User: The target is an ArsR family transcriptional regulator from Subtercola.

Target sequence: MAWSVVMAWHLDLHGPDSAYSGLGVSFSRLEILRIVLARTEVSSSTVMAEMGMTRNGVTRHLEALRNAGLISERRTTHPRGSGPITYWRADRGDVWDAVDELGQYLLGPR

Starting binder: SRFRKFIRRATRILRELDRALRRPGISPKEKAIIVVALELLLALILEAAVSTGLDDWVYREMQRMLRSNPSIEEMIRFLWELLREVRRRR

Structure prediction before any mutation:
């Protein structure tokens, strides 16, 4: 569990052999997580507008956060036939659970 | 309260991460785990800072600090400073 969260988050930003350059994480990905945490639900389009980013840029971060288990998506069809809308949500408990699991991995027996 | 629980939990985690960083023979994989945990904790602190009216200040300090390409130790110290300010302003 803990290692898969690390790999999903870390590999996308830093590559598989990259252990450290301090917090080299994209500020954008942290801010996107904060935006999703602060809302009941938020659409990809809303995140694009708030971040000033392209759809591809926003999607890269949202999918990495989903793959890490930190956010989840819900797809729906717009009533007026505009095509599907993807909504994102996060549970603070899931983020805390991920942090706790990483800490337990670090401090457990080797 | 929820706020006191948040501060207590964040403090415990940050102390645990600092302790893990100091273990002899810590591996590159273990350091990567610390980095991810710090990044997640930072997102949680920033979100809590919105509720205390500190979000603009935290945002500016975070951007300035990240531009300096901090070490893991520098980031842990920064998070301690953030937690102190969030608690003080509450």
């Amino acid at each position: 569990m803990a290692w898969s969260v690390v790999m999903a988050w870390h590999l996308d930003l830093h590559g598989p052999d990259s252990a450290y350059s301090g917090l080299g994480v994209s500020f954008s990905r942290l801010e996107i997580l904060r935006i999703v945490l602060a809302r009941t639900e938020v659409s990809s389009s809303t995140v694009m507008a708030e971040m000033g980013m392209t759809r591809n840029g926003v999607t890269r971060h949202l999918e990495a956060l989903r793959n890490a288990g930190l956010i989840s998506e819900r797809r729906t069809t717009h009533p007026r036939g505009s095509g599907p809308i993807t909504y994102w949500r996060a549970d603070r408990g899931d983020v805390w659970d991920a942090v706790d699991e990483l800490g337990q991995y670090l401090l457990g027996p080797r | 309260s929820r706020f006191r629980k948040f501060i207590r939990r964040a403090t415990r985690i940050l102390r645990e991460l600092d302790r893990a960083l100091r273990r002899p023979g810590i591996s590159p994989k273990e350091k990567a785990i610390i980095v991810v945990a710090l990044e997640l904790l930072l997102a949680l602190i920033l979100e809590a800072a919105v509720s205390t009216g500190l979000d603009d200040w935290v945002y500016r300090e975070m951007q300035r600090m990240l531009r300096s390409n901090p070490s893991i130790e520098e980031m842990i110290r920064f998070l301690w400073e953030l937690l102190r300010e969030v608690r003080r302003r509450r």

Model: All structures and outcomes here come from comparing computed models, not from measurements.

User: The first candidate is A32Q/E47D. The binder's Ala32 grazes target Val6, while Glu47 lies against target Arg34 and Leu37 and forms a salt bridge with Arg92. What happens?

Model: The modelled interaction gets stronger, and both mutations are kept. Asp47 retains the Arg92 bridge but leaves Arg34 and Leu37, while Gln32 brushes the target around Trp3, Val6 and His10. Either could be responsible.

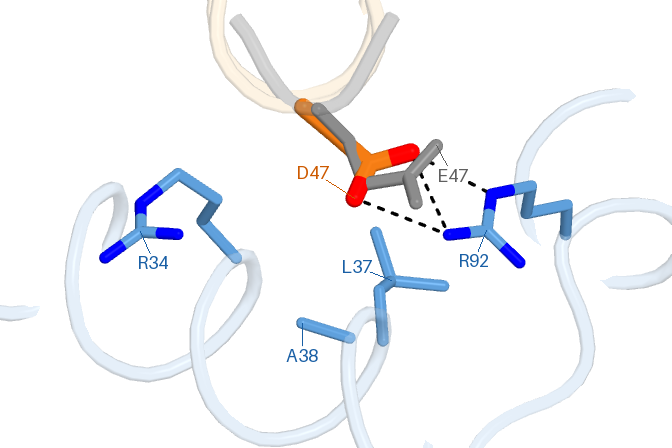
E47D near target Arg34, Leu37 and Arg92, with the old side chain gray, the new one orange and target residues blue. Throughout, dashed lines are the polar contacts of just the one model drawn; the text counts only contacts that most of the models share.

User: What about A37R/L41D/L44W/Q63M? In that order, the original residues touch target Leu102, Trp96, both Val95 and Trp96, and Phe27.

Model: The predicted loss is large, and the binder has no reliable placement. Forcing charges and a bulky ring against a nonpolar surface may be the cause.

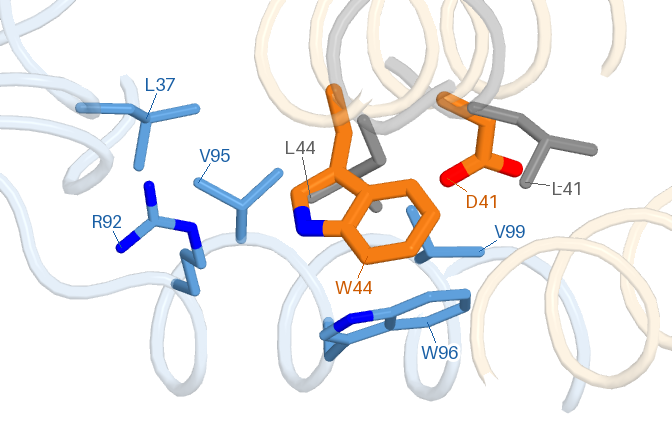
L44W and L41D, overlaid on the earlier pose, near target Val95, Trp96 and Val99.

User: Next is I33A/L66F/N69G. Ile33 contacts the target's Trp3, Val6, Leu102, Tyr105 and Leu106, Leu66 its Leu23 and Phe27, and Asn69 its Ser21.

Model: This is predicted to be neutral, so it is not adopted. Ala33 keeps only Tyr105 and Leu106, Gly69 loses contact, and Phe66 meets target Val25, Phe27 and Leu30. The larger ring may offset the trimming elsewhere.

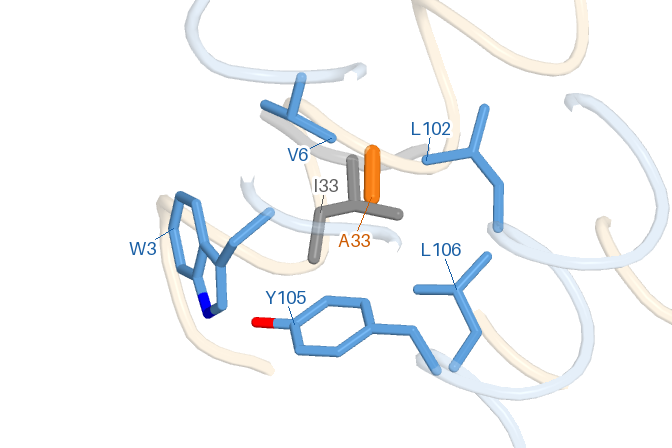
I33A near target Trp3, Val6, Leu102, Tyr105 and Leu106.

User: And R23F/E39W/L42V? Arg23 hydrogen-bonds to the target backbone at Leu106 and Leu107, Glu39 to target Trp9, and Leu42 rests on target Leu30.

Model: It ranks far lower, with no dependable model of the complex. Removing hydrogen bonds at separate sites while adding bulky rings could explain that.

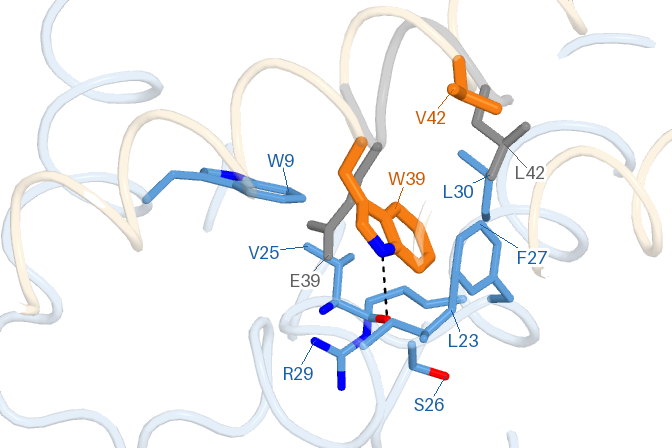
E39W and L42V near target Trp9, Leu23 and Leu30.

User: How does Q32A/S51T/N69G fare? Gln32 skims target Trp3, Val6 and His10, Ser51 has no consistent partner, and Asn69 touches target Ser21.

Model: The predicted effect is negative. None of the new residues holds a contact, and the binder's Ile33 loses target Trp3. Since N69G also appears in a neutral candidate, shortening residue 32 is a plausible cause, though unproven.

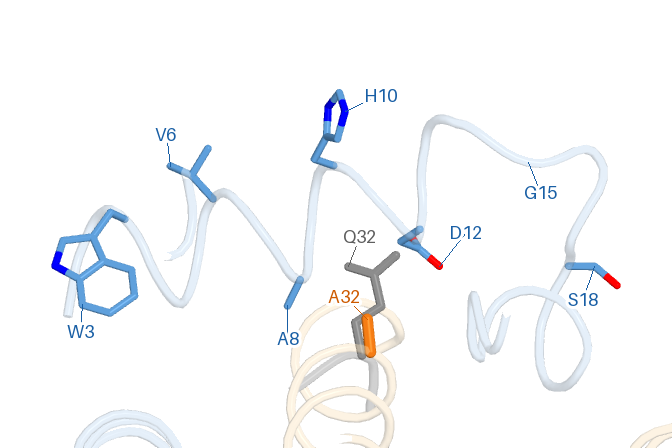
Q32A near target Trp3, Val6 and His10.

User: Consider L17I/Y59R/L66R. Leu17 just reaches the target's Leu106, Tyr59 lies on its Phe27 and Glu31, and Leu66 on its Leu23 and Phe27.

Model: The modelled interaction gets weaker. Ile17 loses contact, Arg66 keeps only Phe27, and Arg59 sits near target Arg34. Charge repulsion and poorer coverage of the nonpolar patch probably contribute.

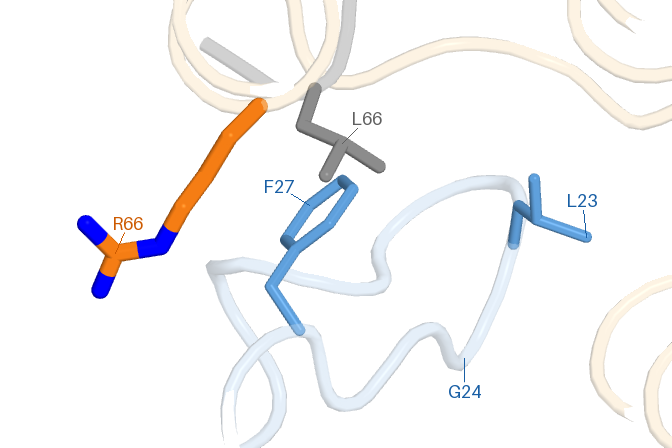
L66R near target Leu23 and Phe27.

User: What does I34L/V36T/L46W/Q63K do? Ile34 touches the target's Leu106, Val36 its Val6, Trp9, His10 and Leu102, Leu46 its Arg34, and Gln63 its Phe27.

Model: It gives a predicted gain and becomes the best design so far. Leu34 and Lys63 keep the same partners, Thr36 keeps all but His10, and Trp46 spans target Glu31 and Arg34. A broad ring suits the long stems of those charged side chains, though its contribution is not isolated.

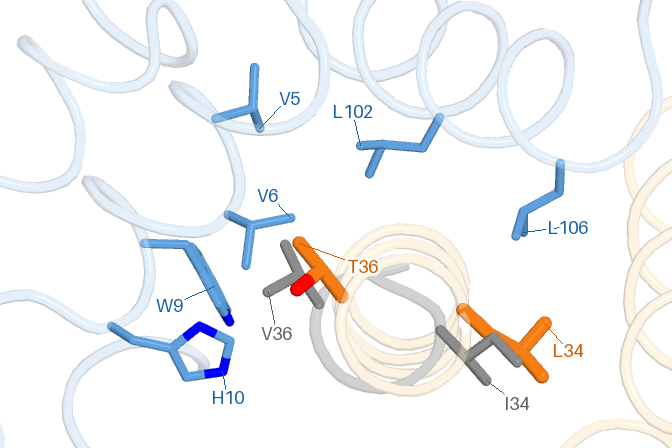
V36T and I34L near target Val6, Trp9, Leu102 and Leu106.

User: Then comes A20V/Y59Q. Ala20 sits against the target's Leu106 and Leu107, and Tyr59 against its Phe27 and Glu31.

Model: The ranking hardly moves, and neither is kept. Val20 touches the same leucines, while Gln59 only brushes target Glu31 and Arg34. The aromatic ring at 59 seems dispensable here.

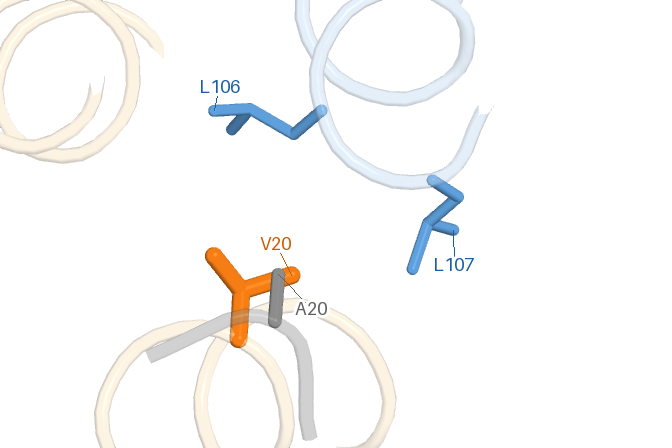
A20V beside target Leu106 and Leu107.

User: What of R9S/Q32E/I33T/W46Y? Arg9 lies on target Trp96 and pairs with Asp100. Gln32 touches the target's Trp3, Ile33 its cluster of Trp3, Val6, Leu102, Tyr105 and Leu106, and Trp46 its Glu31 and Arg34.

Model: This is predicted to be strongly deleterious. Ser9 stays on Trp96 without the salt bridge, Glu32 shifts to Val6, and Thr33 loses Trp3 and Tyr105. Tyr46 adds a hydrogen bond to Glu31, which apparently cannot compensate for the lost charge pair and a polar group in a greasy site.

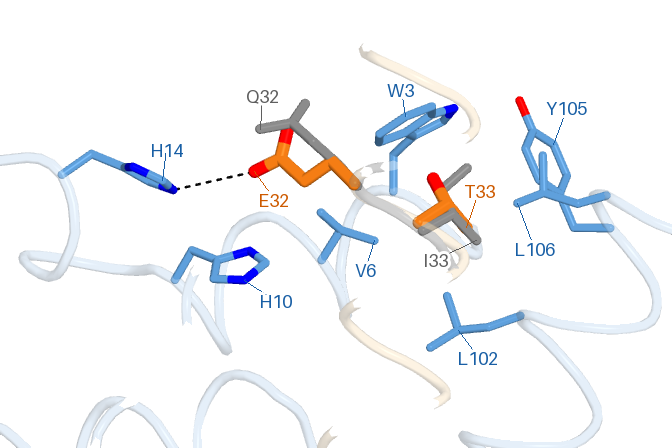
I33T and Q32E near target Trp3, Val6, Tyr105 and Leu106.

User: And R23L/K29Y/T36M/L44W? Arg23 bonds to the backbone of target Leu106. Lys29 touches the target's Trp3, Thr36 its Val6, Trp9 and Leu102, and Leu44 its Val95 and Trp96.

Model: There is a large predicted loss, and the binder's position becomes uncertain. Larger residues at 36 and 44 may crowd the interface, and leucine cannot supply arginine's side-chain hydrogen bond.

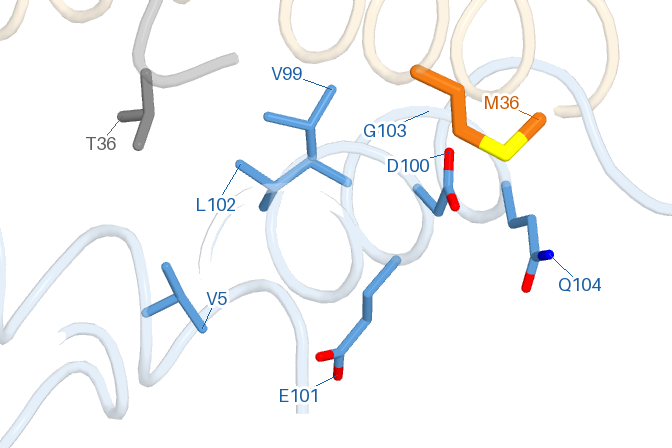
T36M, overlaid on the earlier pose, near target Val5, Val99 and Leu102.

User: Next is F6I/E16Q. The binder's Phe6 rests on target Trp96, and Glu16 on target Leu107.

Model: The predicted effect is neutral, so the best design so far stands. Both replacements keep those partners, suggesting that neither the ring at 6 nor the charge at 16 is essential.

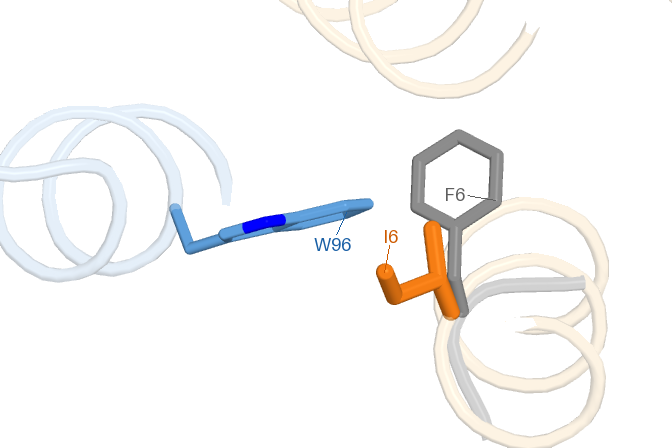
F6I beside target Trp96.

User: How about E39S/L41M/P70V/M75P? Glu39 hydrogen-bonds to target Trp9 and touches Val25. Leu41 meets the target's Trp96, Pro70 skims its Ser21 and Leu23, and Met75 has no stable partner.

Model: The candidate ranks lower. Met41 adds target Val99, Val70 finds Tyr20 and Pro75 finds Leu23, but Ser39 only grazes Leu30. The missing bond to Trp9 is a likely cost, and proline may also disturb the binder's fourth helix.

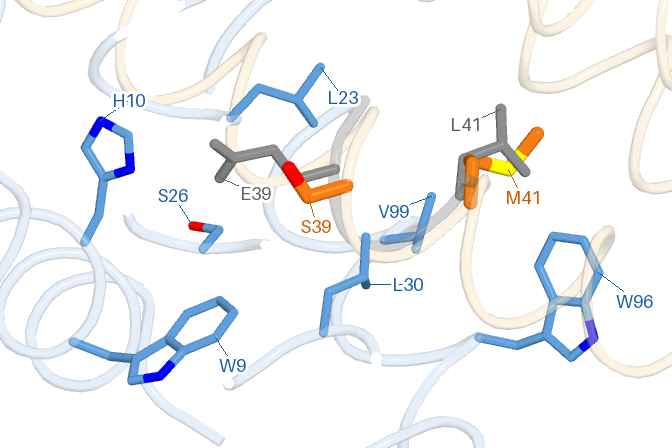
E39S and L41M near target Trp9, Leu30, Trp96 and Val99.

User: What happens with I33V/L34A? Both positions touch target Leu106, and Ile33 also reaches its Trp3, Val6, Leu102 and Tyr105.

Model: The modelled interaction is essentially unchanged, and the pair is left out. Both smaller residues retain their partners, so modest nonpolar side chains appear sufficient here.

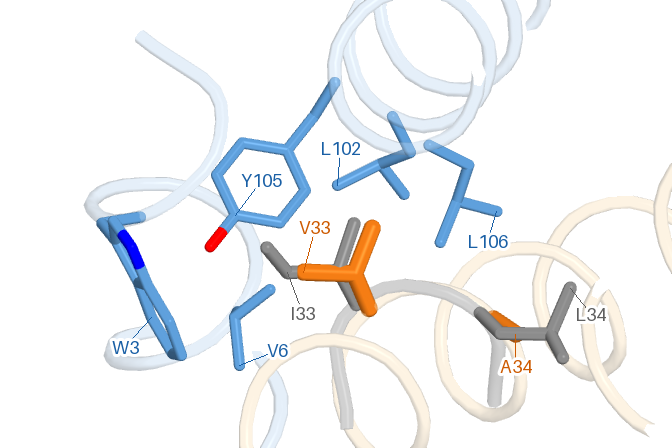
I33V and L34A near target Val6, Leu102, Tyr105 and Leu106.

User: Now F6G/E16T/A43V. Phe6 contacts the target's Trp96, Glu16 its Leu107, and Ala43 its Leu33.

Model: These are predicted to be beneficial together and are carried forward. Val43 reaches target Leu30, Leu33 and Arg34, plausibly filling spare room, and Thr16 adds Gly103. Gly6 hardly meets Trp96, but the binder's Ala10 now lies against it, and Arg9 gains a salt bridge to target Asp97. The first helix may be settling closer.

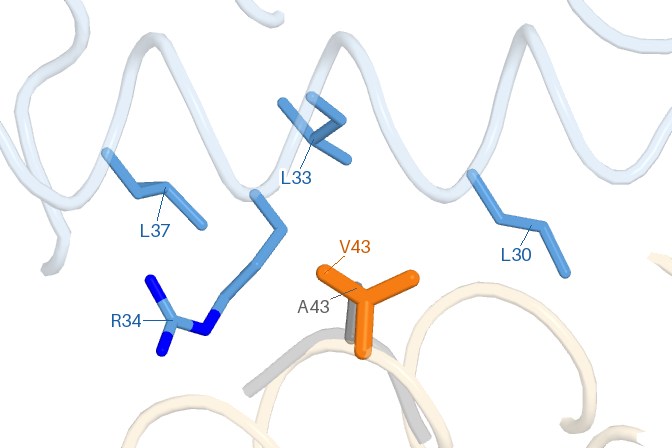
A43V near target Leu30, Leu33, Arg34 and Leu37.

User: What about L44F/V50M/Y59Q? Leu44 sits on the target's Val95 and Trp96, Val50 brushes its Arg34, and Tyr59 now hydrogen-bonds to its Glu31.

Model: The result is a predicted loss. Phe44 adds target Arg92 and Met50 leans on Arg34, but Gln59 loses contact. The binder's Asp47 no longer nestles against Arg92, and Asp55 loses a salt bridge to Arg34. Y59Q appeared in a neutral candidate earlier, so the added bulk may be responsible, although the hydrogen bond could matter now.

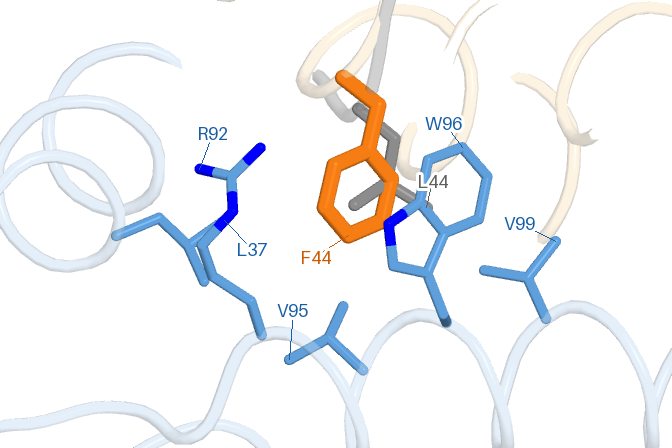
L44F near target Arg92, Val95 and Trp96.

User: And A10F/Q32I? Ala10 touches the target's Trp96, while Gln32 lightly meets its Trp3, Val6 and His10.

Model: It ranks about level and is not retained. Phe10 stays on Trp96 and Ile32 rests on His10, while the binder's Arg9 loses target Asp97. Position 32 apparently need not be polar.

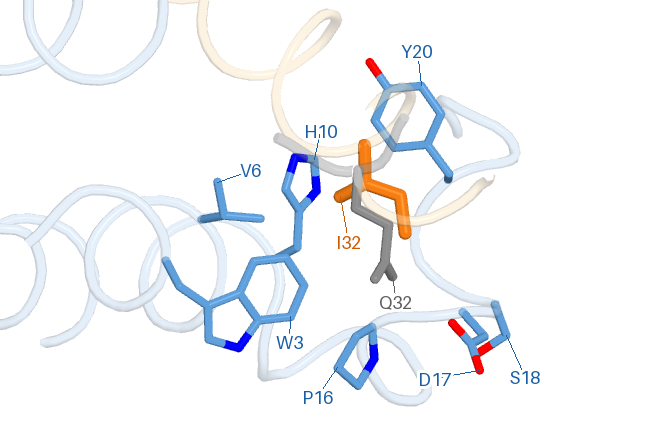
Q32I near target Trp3, Val6 and His10.

User: Consider V35Q/M75R. Both original residues touch target Leu23, and Val35 also meets its His10.

Model: No clear change is predicted, so neither is kept. Gln35 only skims His10 and Arg75 has no lasting contact, suggesting these positions contribute little.

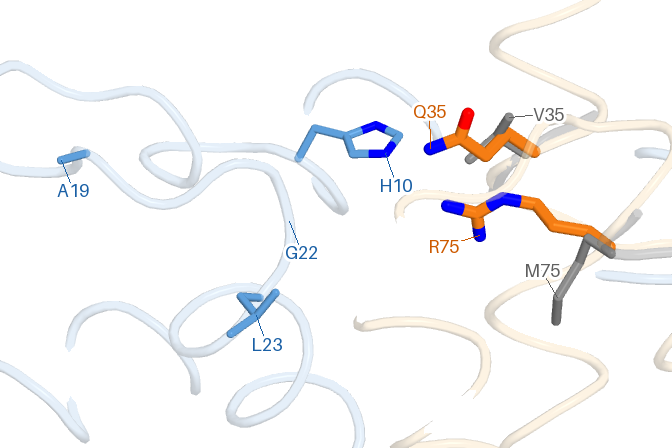
V35Q and M75R near target His10 and Leu23.

User: How does I33A/L66W fare? Ile33 still contacts the target's Trp3, Val6, Leu102, Tyr105 and Leu106, and Leu66 its Leu23 and Phe27.

Model: The predicted effect is positive, making this the best design so far. Trp66 covers target Leu23, Ser26, Phe27 and Leu30. Ala33 keeps only Tyr105 and Leu106, while neighboring Gln32 gains Val6 and a hydrogen bond to His10. I33A was earlier part of a neutral candidate, which points toward the tryptophan, but the backgrounds differ.

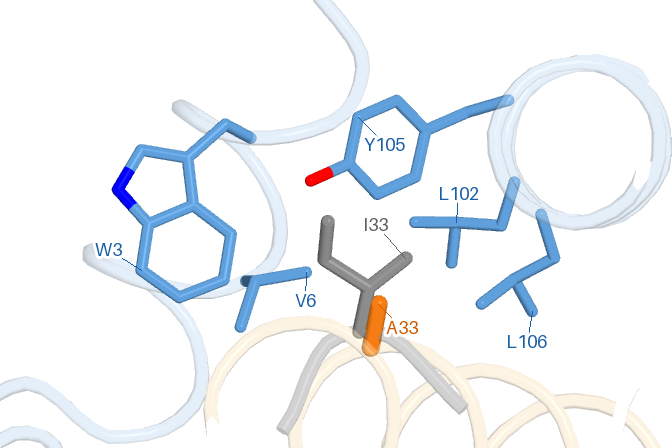
I33A near target Trp3, Val6, Leu102, Tyr105 and Leu106.

User: What about Y59R/W66F? Tyr59 lies on target Phe27 and hydrogen-bonds to Glu31, while Trp66 covers the target's Leu23, Ser26, Phe27 and Leu30.

Model: The modelled interaction weakens. Arg59 forms a salt bridge with Glu31 but again sits near target Arg34, Phe66 loses Ser26, and the binder's Gln32 loses its bond to target His10. Repulsion and the smaller ring could both contribute.

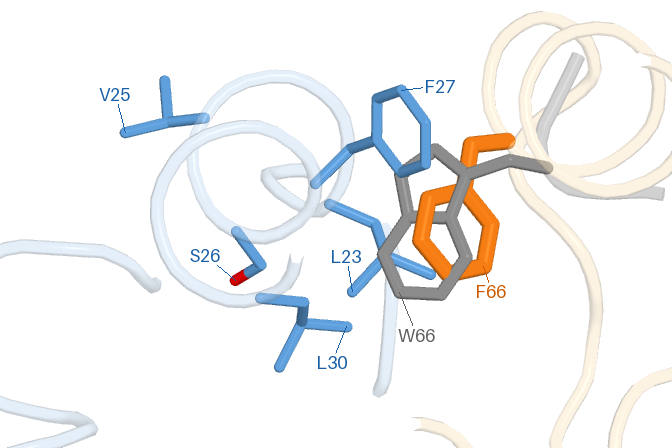
W66F near target Leu23, Ser26, Phe27 and Leu30.

User: Which design comes out best, and what does this target want?

Model: The best carries F6G/E16T/A32Q/I33A/I34L/V36T/A43V/L46W/E47D/Q63K/L66W. It ranks far higher than the start, with a confidently predicted interface.

Its sequence is: SRFRKGIRRATRILRTLDRALRRPGISPKEKQALVTALELLLVLIWDAAVSTGLDDWVYREMKRMWRSNPSIEEMIRFLWELLREVRRRR

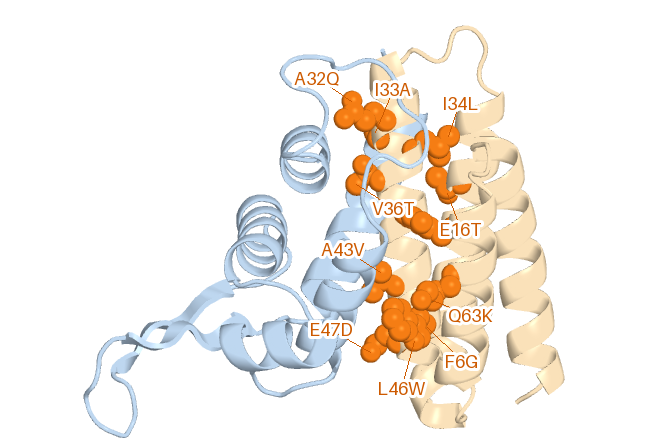
The final complex, with the target pale blue, the binder pale orange and side chains that differ from the start as orange spheres.

The predictions favor compact, mostly nonpolar residues along the binder's second helix: Ala33 and Leu34 against target Leu106, Thr36 and Ala37 against Leu102, Leu40 against Trp9 and Val99, Val43 against Leu30 and Leu33, and Leu44 against Val95 and Trp96. Large aromatics suit the flanks, with binder Trp46 over target Glu31 and Arg34, and Trp66 over the Leu23 and Phe27 patch.

They also favor specific polar partners. The binder's Arg9 pairs with target Asp97 and Asp100, Arg23 bonds to the target backbone from Leu106 to Gly108, Gln32 and Glu39 bond to target His10, Glu39 also to Trp9, and Asp47 pairs with target Arg92.

Because the mutations come in groups, individual effects remain inferences. The models argue against aromatic bulk at binder position 44, charges at 37, 41 or 66, arginine at 59, and giving up Arg9, Arg23 or Glu39.